# Reading a minibinder interface, substitution by substitution

The starting design is a 92-residue helical minibinder that lies against its target, a resolvase HTH domain-containing protein from Stenotrophomonas, using its first and third helices.

Target sequence: MSNTRDIDAVENLRRLVVRGIVEQTGLNEEHAMPYATAVVAVLQTEFGGERLHIPKAPPSAAQSERQLRIQRDLESGMPVNQVRIRHGVSRSTLHRMFPGGLPKKSA

Starting design: HDDDDDEITREELRLAIDALIALAAVLIQLNMFDKPSREEFRRLIRLLKRRERRFIARVRGLKSARARRQIRRLIRRFARRILREIEEAEKQ

Backbone model:
Amino acid sequence: MSNTRDIDAVENLRRLVVRGIVEQTGLNEEHAMPYATAVVAVLQTEFGGERLHIPKAPPSAAQSERQLRIQRDLESGMPVNQVRIRHGVSRSTLHRMFPGGLPKKSA
Amino acid sequence: HDDDDDEITREELRLAIDALIALAAVLIQLNMFDKPSREEFRRLIRLLKRRERRFIARVRGLKSARARRQIRRLIRRFARRILREIEEAEKQ
Repeated sequence: MSNTRDIDAVENLRRLVVRGIVEQTGLNEEHAMPYATAVVAVLQTEFGGERLHIPKAPPSAAQSERQLRIQRDLESGMPVNQVRIRHGVSRSTLHRMFPGGLPKKSA
Repeated sequence: HDDDDDEITREELRLAIDALIALAAVLIQLNMFDKPSREEFRRLIRLLKRRERRFIARVRGLKSARARRQIRRLIRRFARRILREIEEAEKQ
């Protein structure tokens, strides 16, 4: 549960840092990435532990990625309770994400 | 509401991020040279120290004593790491 939330927070932080480096230096994102990784590592060391509180990015891309990760877990056969715990979502949230029914394991 | 519950405010996190980006930009400038001259190394070190001082001064404006200590330590550690990178590159 907490691992999934920490991963999302770290990815949001890294995107913020990449954008800042690109804006300040003119590097493209590929070349900015090693520096952004170093900045994120320093932030994790200083504020780390289980909860890095990061301002929310606009939700559209992050929301889609979360839904795809949930879909992959369900299609792999992961039990719904484990999916709920792993991703920090309620049953009602899952039904809102998948209004035609929860994805089933592929044949 | 700031009594050691490990929550960083949005303002505090933004300052830390901006500072680290500004310091990393110095390292990026170093890495754009094939072989910097001695004067270019000195300019990068002066720039690094100037940016460090500016952000340390901004840290003094934060309300939380814990945030001031943590972010100041963060800035100083990162600046020293970059300084070592510059000094190692000069030995080449």

Binder helix 1 lays I17, L20, I21 and I28 along a largely hydrophobic target surface. From binder helix 3, L74 and F78 meet target V42, while R73 and R77 form salt bridges with target E46.

All structures and effects on binding here come from a prediction model, with nothing measured in a laboratory. Each round alters the reference, meaning the best binder so far.

## Round 1: I21T

What happens when an isoleucine in helix 1 becomes a smaller, polar threonine?

Result: The model finds binding less likely. Binder I21 rests against target V17, G20, I21 and Q24, whereas threonine keeps only G20 and I21, and the binder shifts. Reduced hydrophobic coverage may be the cost in this setting. The reference stands.

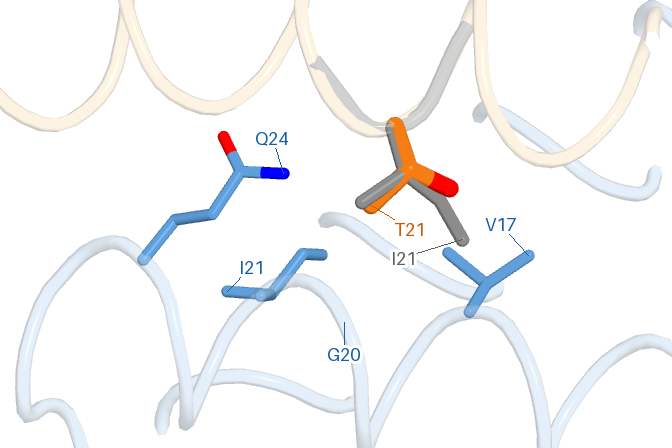
I21T beside target V17, G20, I21 and Q24, with the old side chain gray, the new one orange and target residues blue. Each close-up shows one of several predicted models, with close polar atoms joined by dashes; the discussion ignores those that don't recur across predictions.

## Round 2: E11P

How does proline fare near the start of helix 1?

Result: This variant is less likely to bind, by the model, and is dropped. Neither residue touches the target consistently, so contacts offer no explanation. Proline lacks a backbone NH and may disturb the helix.

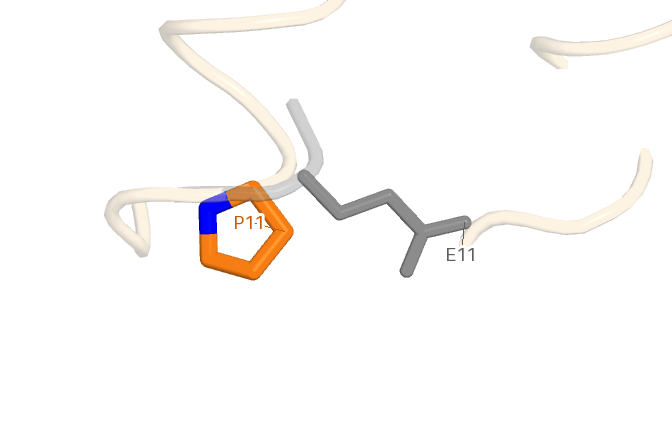
E11P, with no target residue close enough to draw.

## Round 3: Q70N

What follows from shortening a helix 3 glutamine by one carbon?

Result: The predicted chance of binding falls, and the reference stays. Binder Q70 hydrogen-bonds to the backbone of target E46 and leans on F47. Asparagine may lack the reach, but the variant cannot be placed reliably enough to tell.

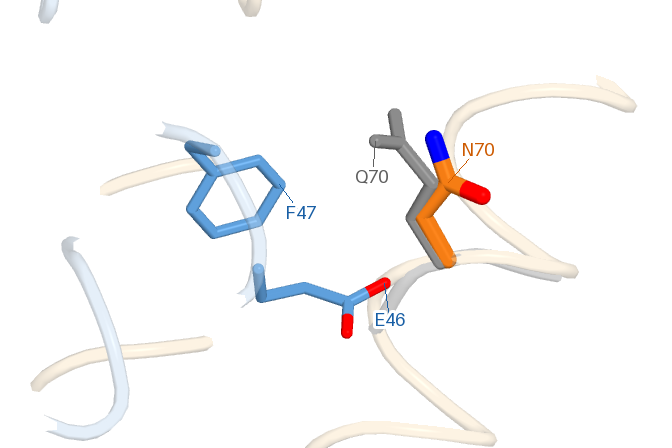
Q70N laid onto the earlier pose, near target E46 and F47.

## Round 4: I21L

How does leucine compare with its isomer in helix 1?

Result: The model rates binding far less likely, and the variant is discarded. No dependable arrangement emerges to replace isoleucine's fit against target V17, G20, I21 and Q24. Leucine is just as hydrophobic but branches farther from the backbone, suggesting that shape matters here.

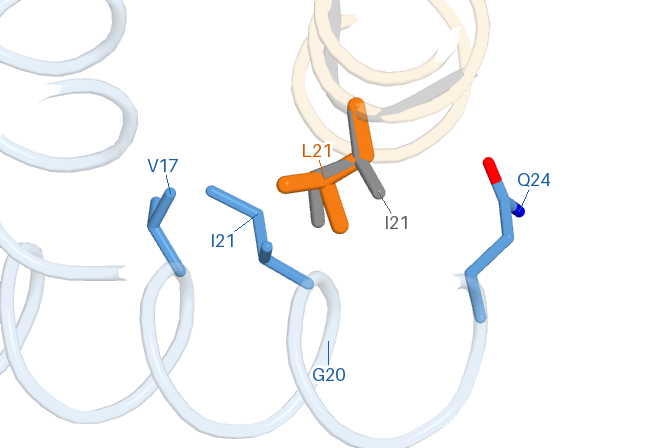
I21L laid onto the earlier pose, near target V17, G20, I21 and Q24.

## Round 5: R10Y, Q70R and L74H

What does one substitution in helix 1 do alongside two in helix 3?

Result: Binding becomes far less likely in the model, so none is kept. Binder R10 has no regular partner, Q70 meets target E46 and F47, and L74 covers those and V42. Polar histidine might suit that patch poorly, but the variant's placement is uncertain and no substitution can be singled out.

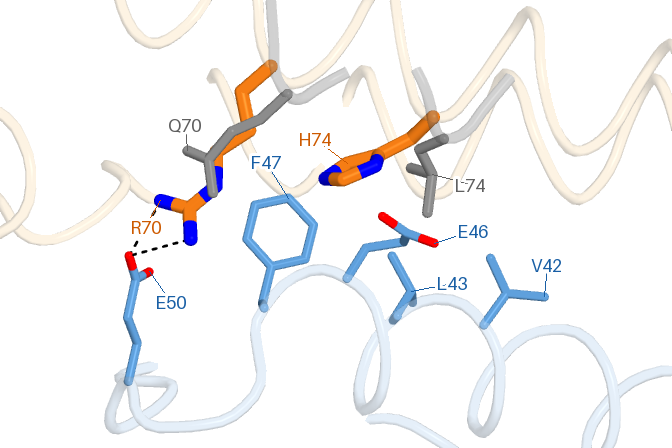
L74H and Q70R with target V42, L43, E46, F47 and E50.

## Round 6: R10V

What if that helix 1 arginine alone becomes valine?

Result: By the model, the design is far less likely to bind, and the reference holds. Binder R10 makes no lasting target contact and the variant has no clear docking position, so contacts leave this unexplained. Arginine's charge or its greater preference for helices could matter.

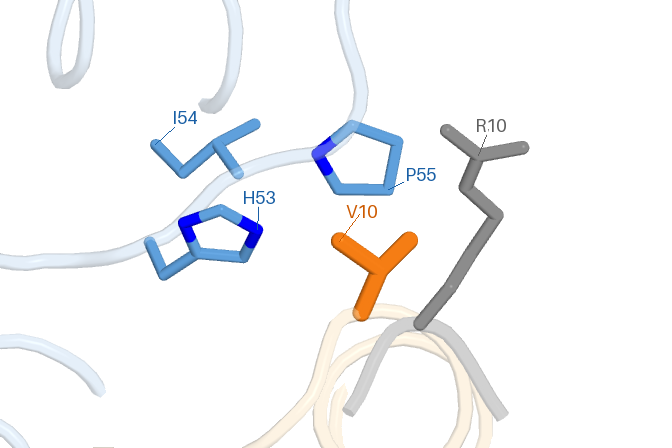
R10V laid onto the earlier pose, near target H53, I54 and P55.

## Round 7: L20N, I28L and L74Q

How do two amides and an isomer swap fare together?

Result: Predicted binding is far less likely, and all are dropped. In the reference, binder L20 covers target V39, V42 and L43, I28 meets T25, L27 and Y35, and L74 lies on V42, E46 and F47. The variant finds no convincing pose. Burying polar amides is a plausible cause, though I28L may contribute.

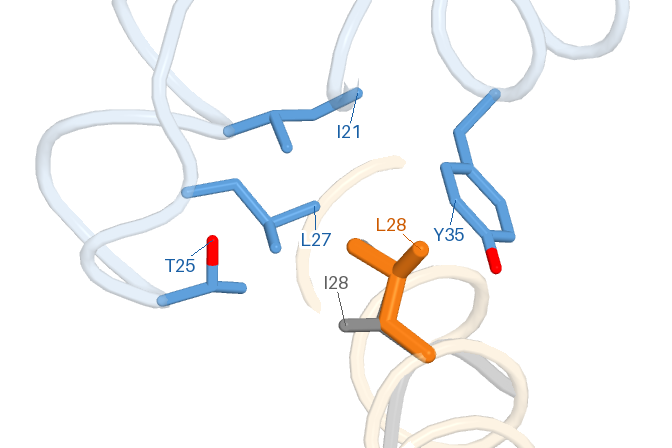
I28L laid onto the earlier pose, near target I21, T25, L27 and Y35.

## Round 8: I28V

What does removing one carbon from this helix 1 isoleucine do?

Result: The variant is far more likely to bind, by the model, and becomes the reference. Valine keeps the same target partners, T25, L27 and Y35. The binder shifts, its I17 leaving target L16 and its I21 leaving target Q24. The smaller side chain may let the helix seat more comfortably, though the contacts alone do not explain the gain.

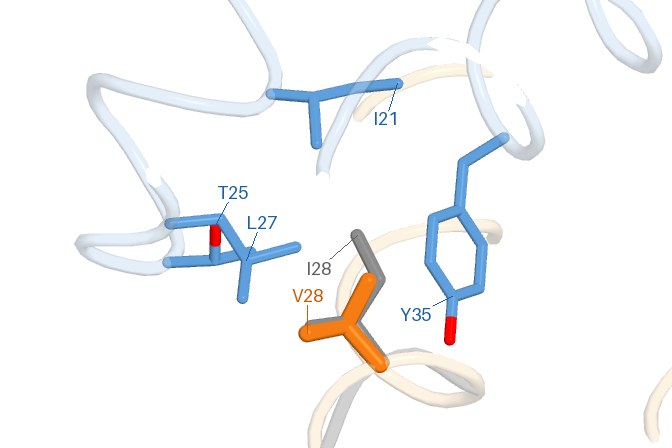
I28V with target I21, T25, L27 and Y35, the old binder laid onto the new pose.

## Round 9: L13F

How does an aromatic ring fare early in helix 1?

Result: The model sees about the same chance of binding, so V28 goes forward without F13. Binder L13 now touches target F47, and phenylalanine adds target L13, L52 and I54. There seems to be room for the ring, but no evident reward for filling it.

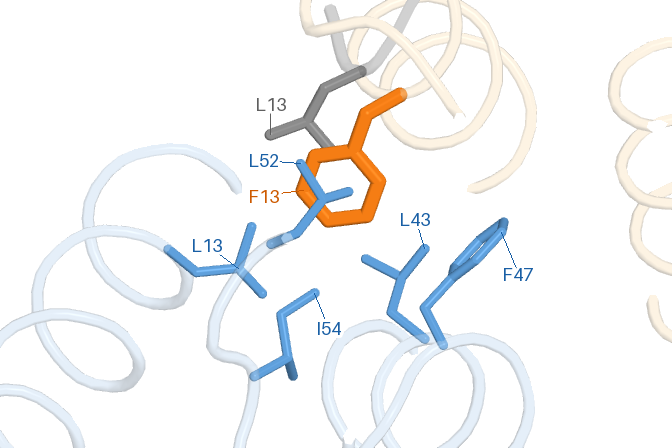
L13F with target L13, L43, F47, L52 and I54.

## Round 10: N31H

What happens when histidine replaces asparagine late in helix 1?

Result: The predicted likelihood of binding hardly moves, nor is the substitution kept. Both residues hydrogen-bond to target Y35, and histidine also rests against it. The shared bond may be why they seem interchangeable.

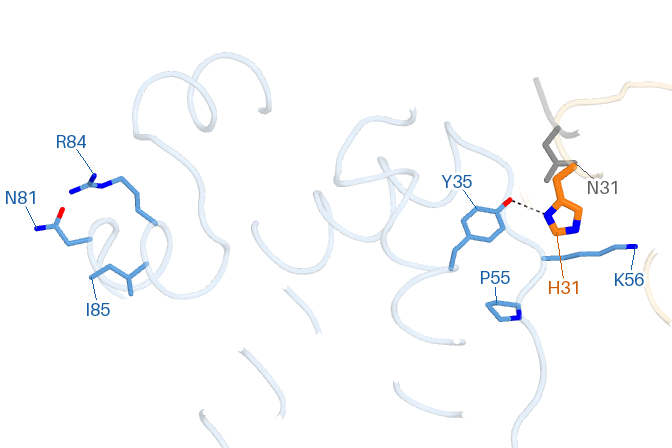
N31H with target Y35, P55, K56 and R84.

## Round 11: D18E, I21T and A24M

What comes of combining these substitutions along helix 1?

Result: The model judges this design more likely to bind, and it becomes the reference. Binder A24 only grazes target Y35 and V39, while methionine's long, flexible side chain settles against both. Binder T21 keeps target V17 and G20 but loses I21, which binder V28 picks up as the pose shifts. Position 18 has no stable partner either way.

Methionine is a plausible contributor, but nothing isolates it. Threonine, unfavorable in round 1, may be tolerated in these new surroundings or simply outweighed.

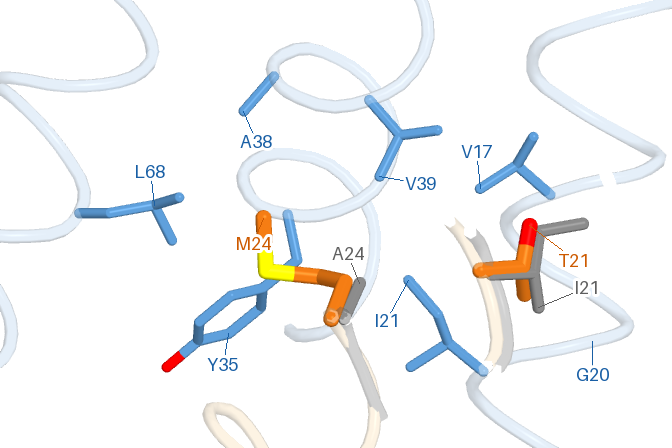
I21T and A24M with target V17, G20, I21, Y35 and V39, the old binder laid onto the new pose.

## Round 12: N31H

How does this histidine fare on the new reference?

Result: Binding is about as likely as before, by the model, and N31 stays. Although the pose shifts, histidine again preserves the hydrogen bond to target Y35 and adds contact with it.

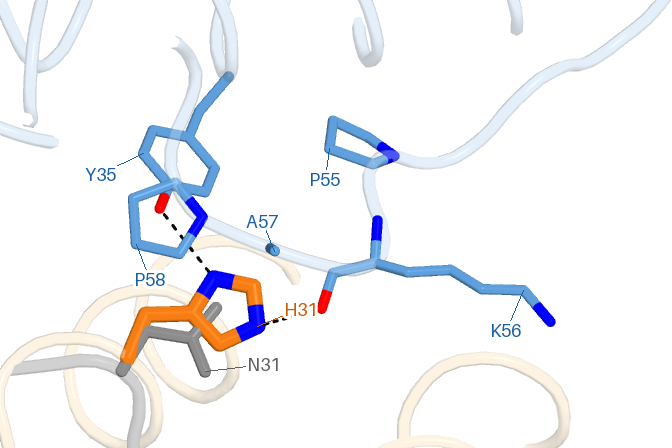
N31H with target Y35 and P55 to P58, the old binder laid onto the new pose.

## Round 13: A25T, N31Y and Q92Y

What do two helix 1 substitutions and a C-terminal tyrosine do together?

Result: The modelled chance of binding drops sharply, and the reference remains. Binder A25 touches target Q24; threonine adds a hydrogen bond to it and reaches target T25. Binder Y31 loses the bond to target Y35 and only brushes it, while position 92 stays without a partner. The pose shifts, and contacts with target L27, L43 and L52 disappear. Tyrosine may be too bulky at 31, but the effects cannot be separated.

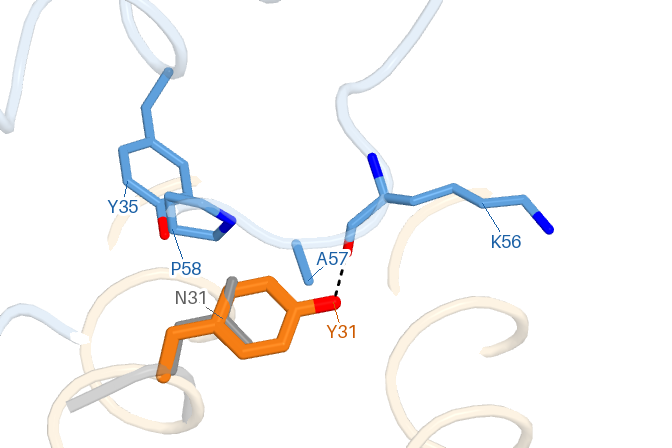
N31Y with target Y35, K56, A57 and P58, the old binder laid onto the new pose.

## Round 14: N31H, R46A and L74A

What if the histidine comes with alanines in helices 2 and 3?

Result: The model finds binding about equally likely, so the reference is unchanged. Binder H31 retains the bond to target Y35, and binder position 46 has no steady partner. Binder A74 still touches target E46 and F47, and binder I71 gains contact with F47, perhaps compensating for the smaller side chain. Binder Q70 loses its hydrogen bond to E46, suggesting that this bond is dispensable here.

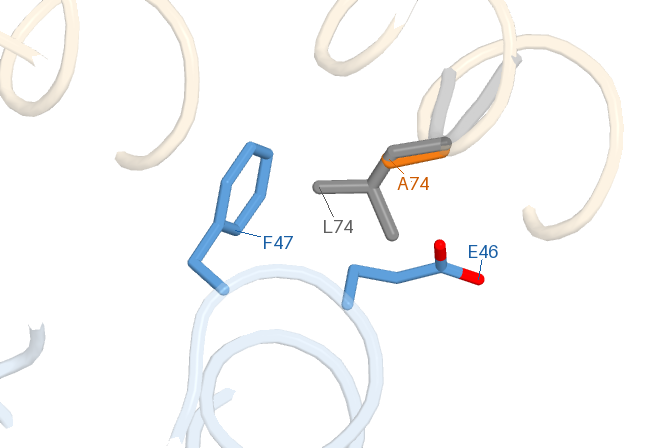
L74A with target E46 and F47, the old binder laid onto the new pose.

## Round 15: L13F

How does phenylalanine fare at 13 on the current reference?

Result: The design is neither clearly more nor less likely to bind, by the model, and leucine stays. The ring keeps leucine's target partners F47 and L52 and adds target L13, while binder I17 loses target L43, a possible trade-off.

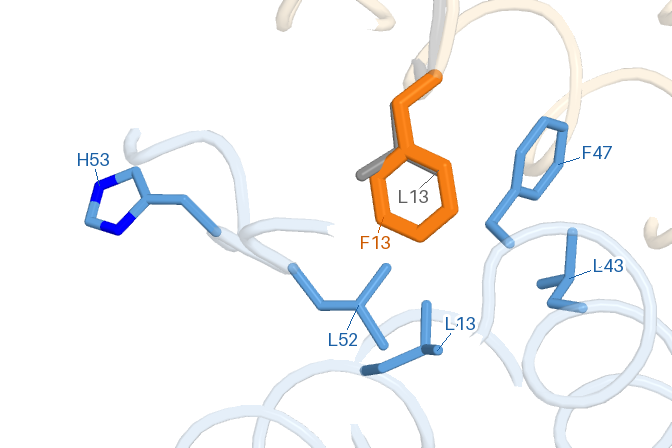
L13F with target L13, L43, F47, L52 and H53, the old binder laid onto the new pose.

## Round 16: L13F, R14M and N31H

What happens when a helix 1 methionine joins the phenylalanine and histidine?

Result: The predicted chance of binding stays about level, and none is kept. Binder F13 adds target L13 and I54, M14 reaches target L16 where arginine had no regular partner, and H31 holds target Y35. Binder I17 again loses target L43. The extra hydrophobic contact brings no clear net gain.

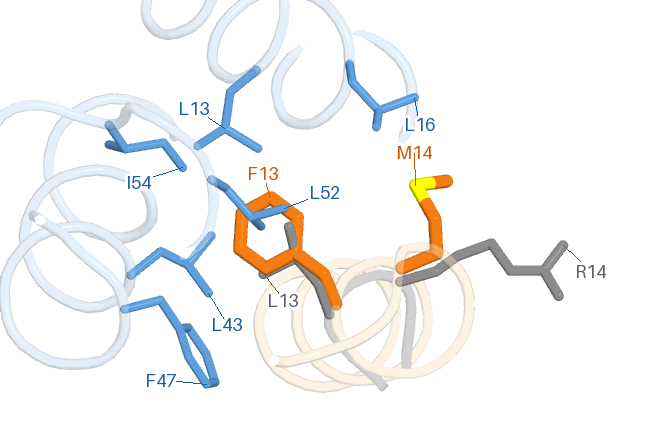
L13F and R14M with target L13, L16, L43, F47, L52 and I54.

## What this target wants from a binder

The best design comes from round 11 and carries D18E, I21T, A24M and I28V. By the model, it is far more likely to bind than the start, and its interface is confidently predicted.

Final design: HDDDDDEITREELRLAIEALTALMAVLVQLNMFDKPSREEFRRLIRLLKRRERRFIARVRGLKSARARRQIRRLIRRFARRILREIEEAEKQ

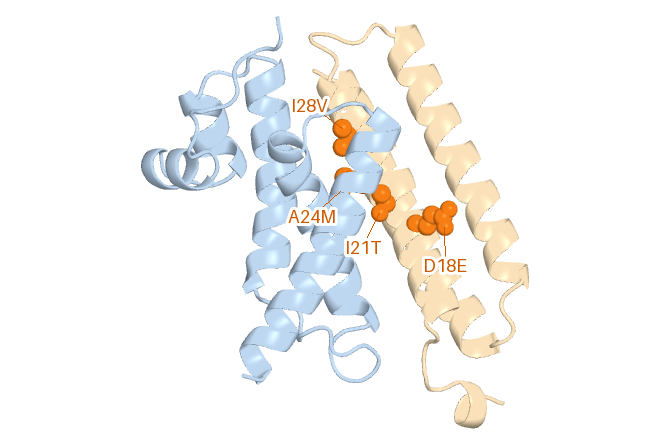
The final complex, with the target pale blue, the binder pale orange and side chains that differ from the start as orange spheres.

The predictions favor a hydrophobic stripe on binder helix 1: leucine or phenylalanine at 13 against target F47 and L52, I17 against target L13, L16 and L43, and L20 against target V42 and L43. Compact valine at 28, beside target T25, L27 and Y35, is the only substitution to help on its own. Methionine at 24, over target Y35 and V39, helps as part of a group that includes threonine at 21. At 31, asparagine or histidine supplies a hydrogen bond to target Y35.

On binder helix 3, Q70 and L74 cover target E46 and F47, R77 pairs with target E46, and F78 meets target V42. Alanine at 74 is tolerated in the combination tried.

The predictions disfavor valine at binder position 10, proline at 11, leucine at 21, asparagine at 70, and threonine at 21 as a lone change to the start. Polar residues at 20 or 74 and tyrosine at 31 are suspect, though seen only in combinations. Overall, the model appears to favor well-fitting side chains over additional contacts.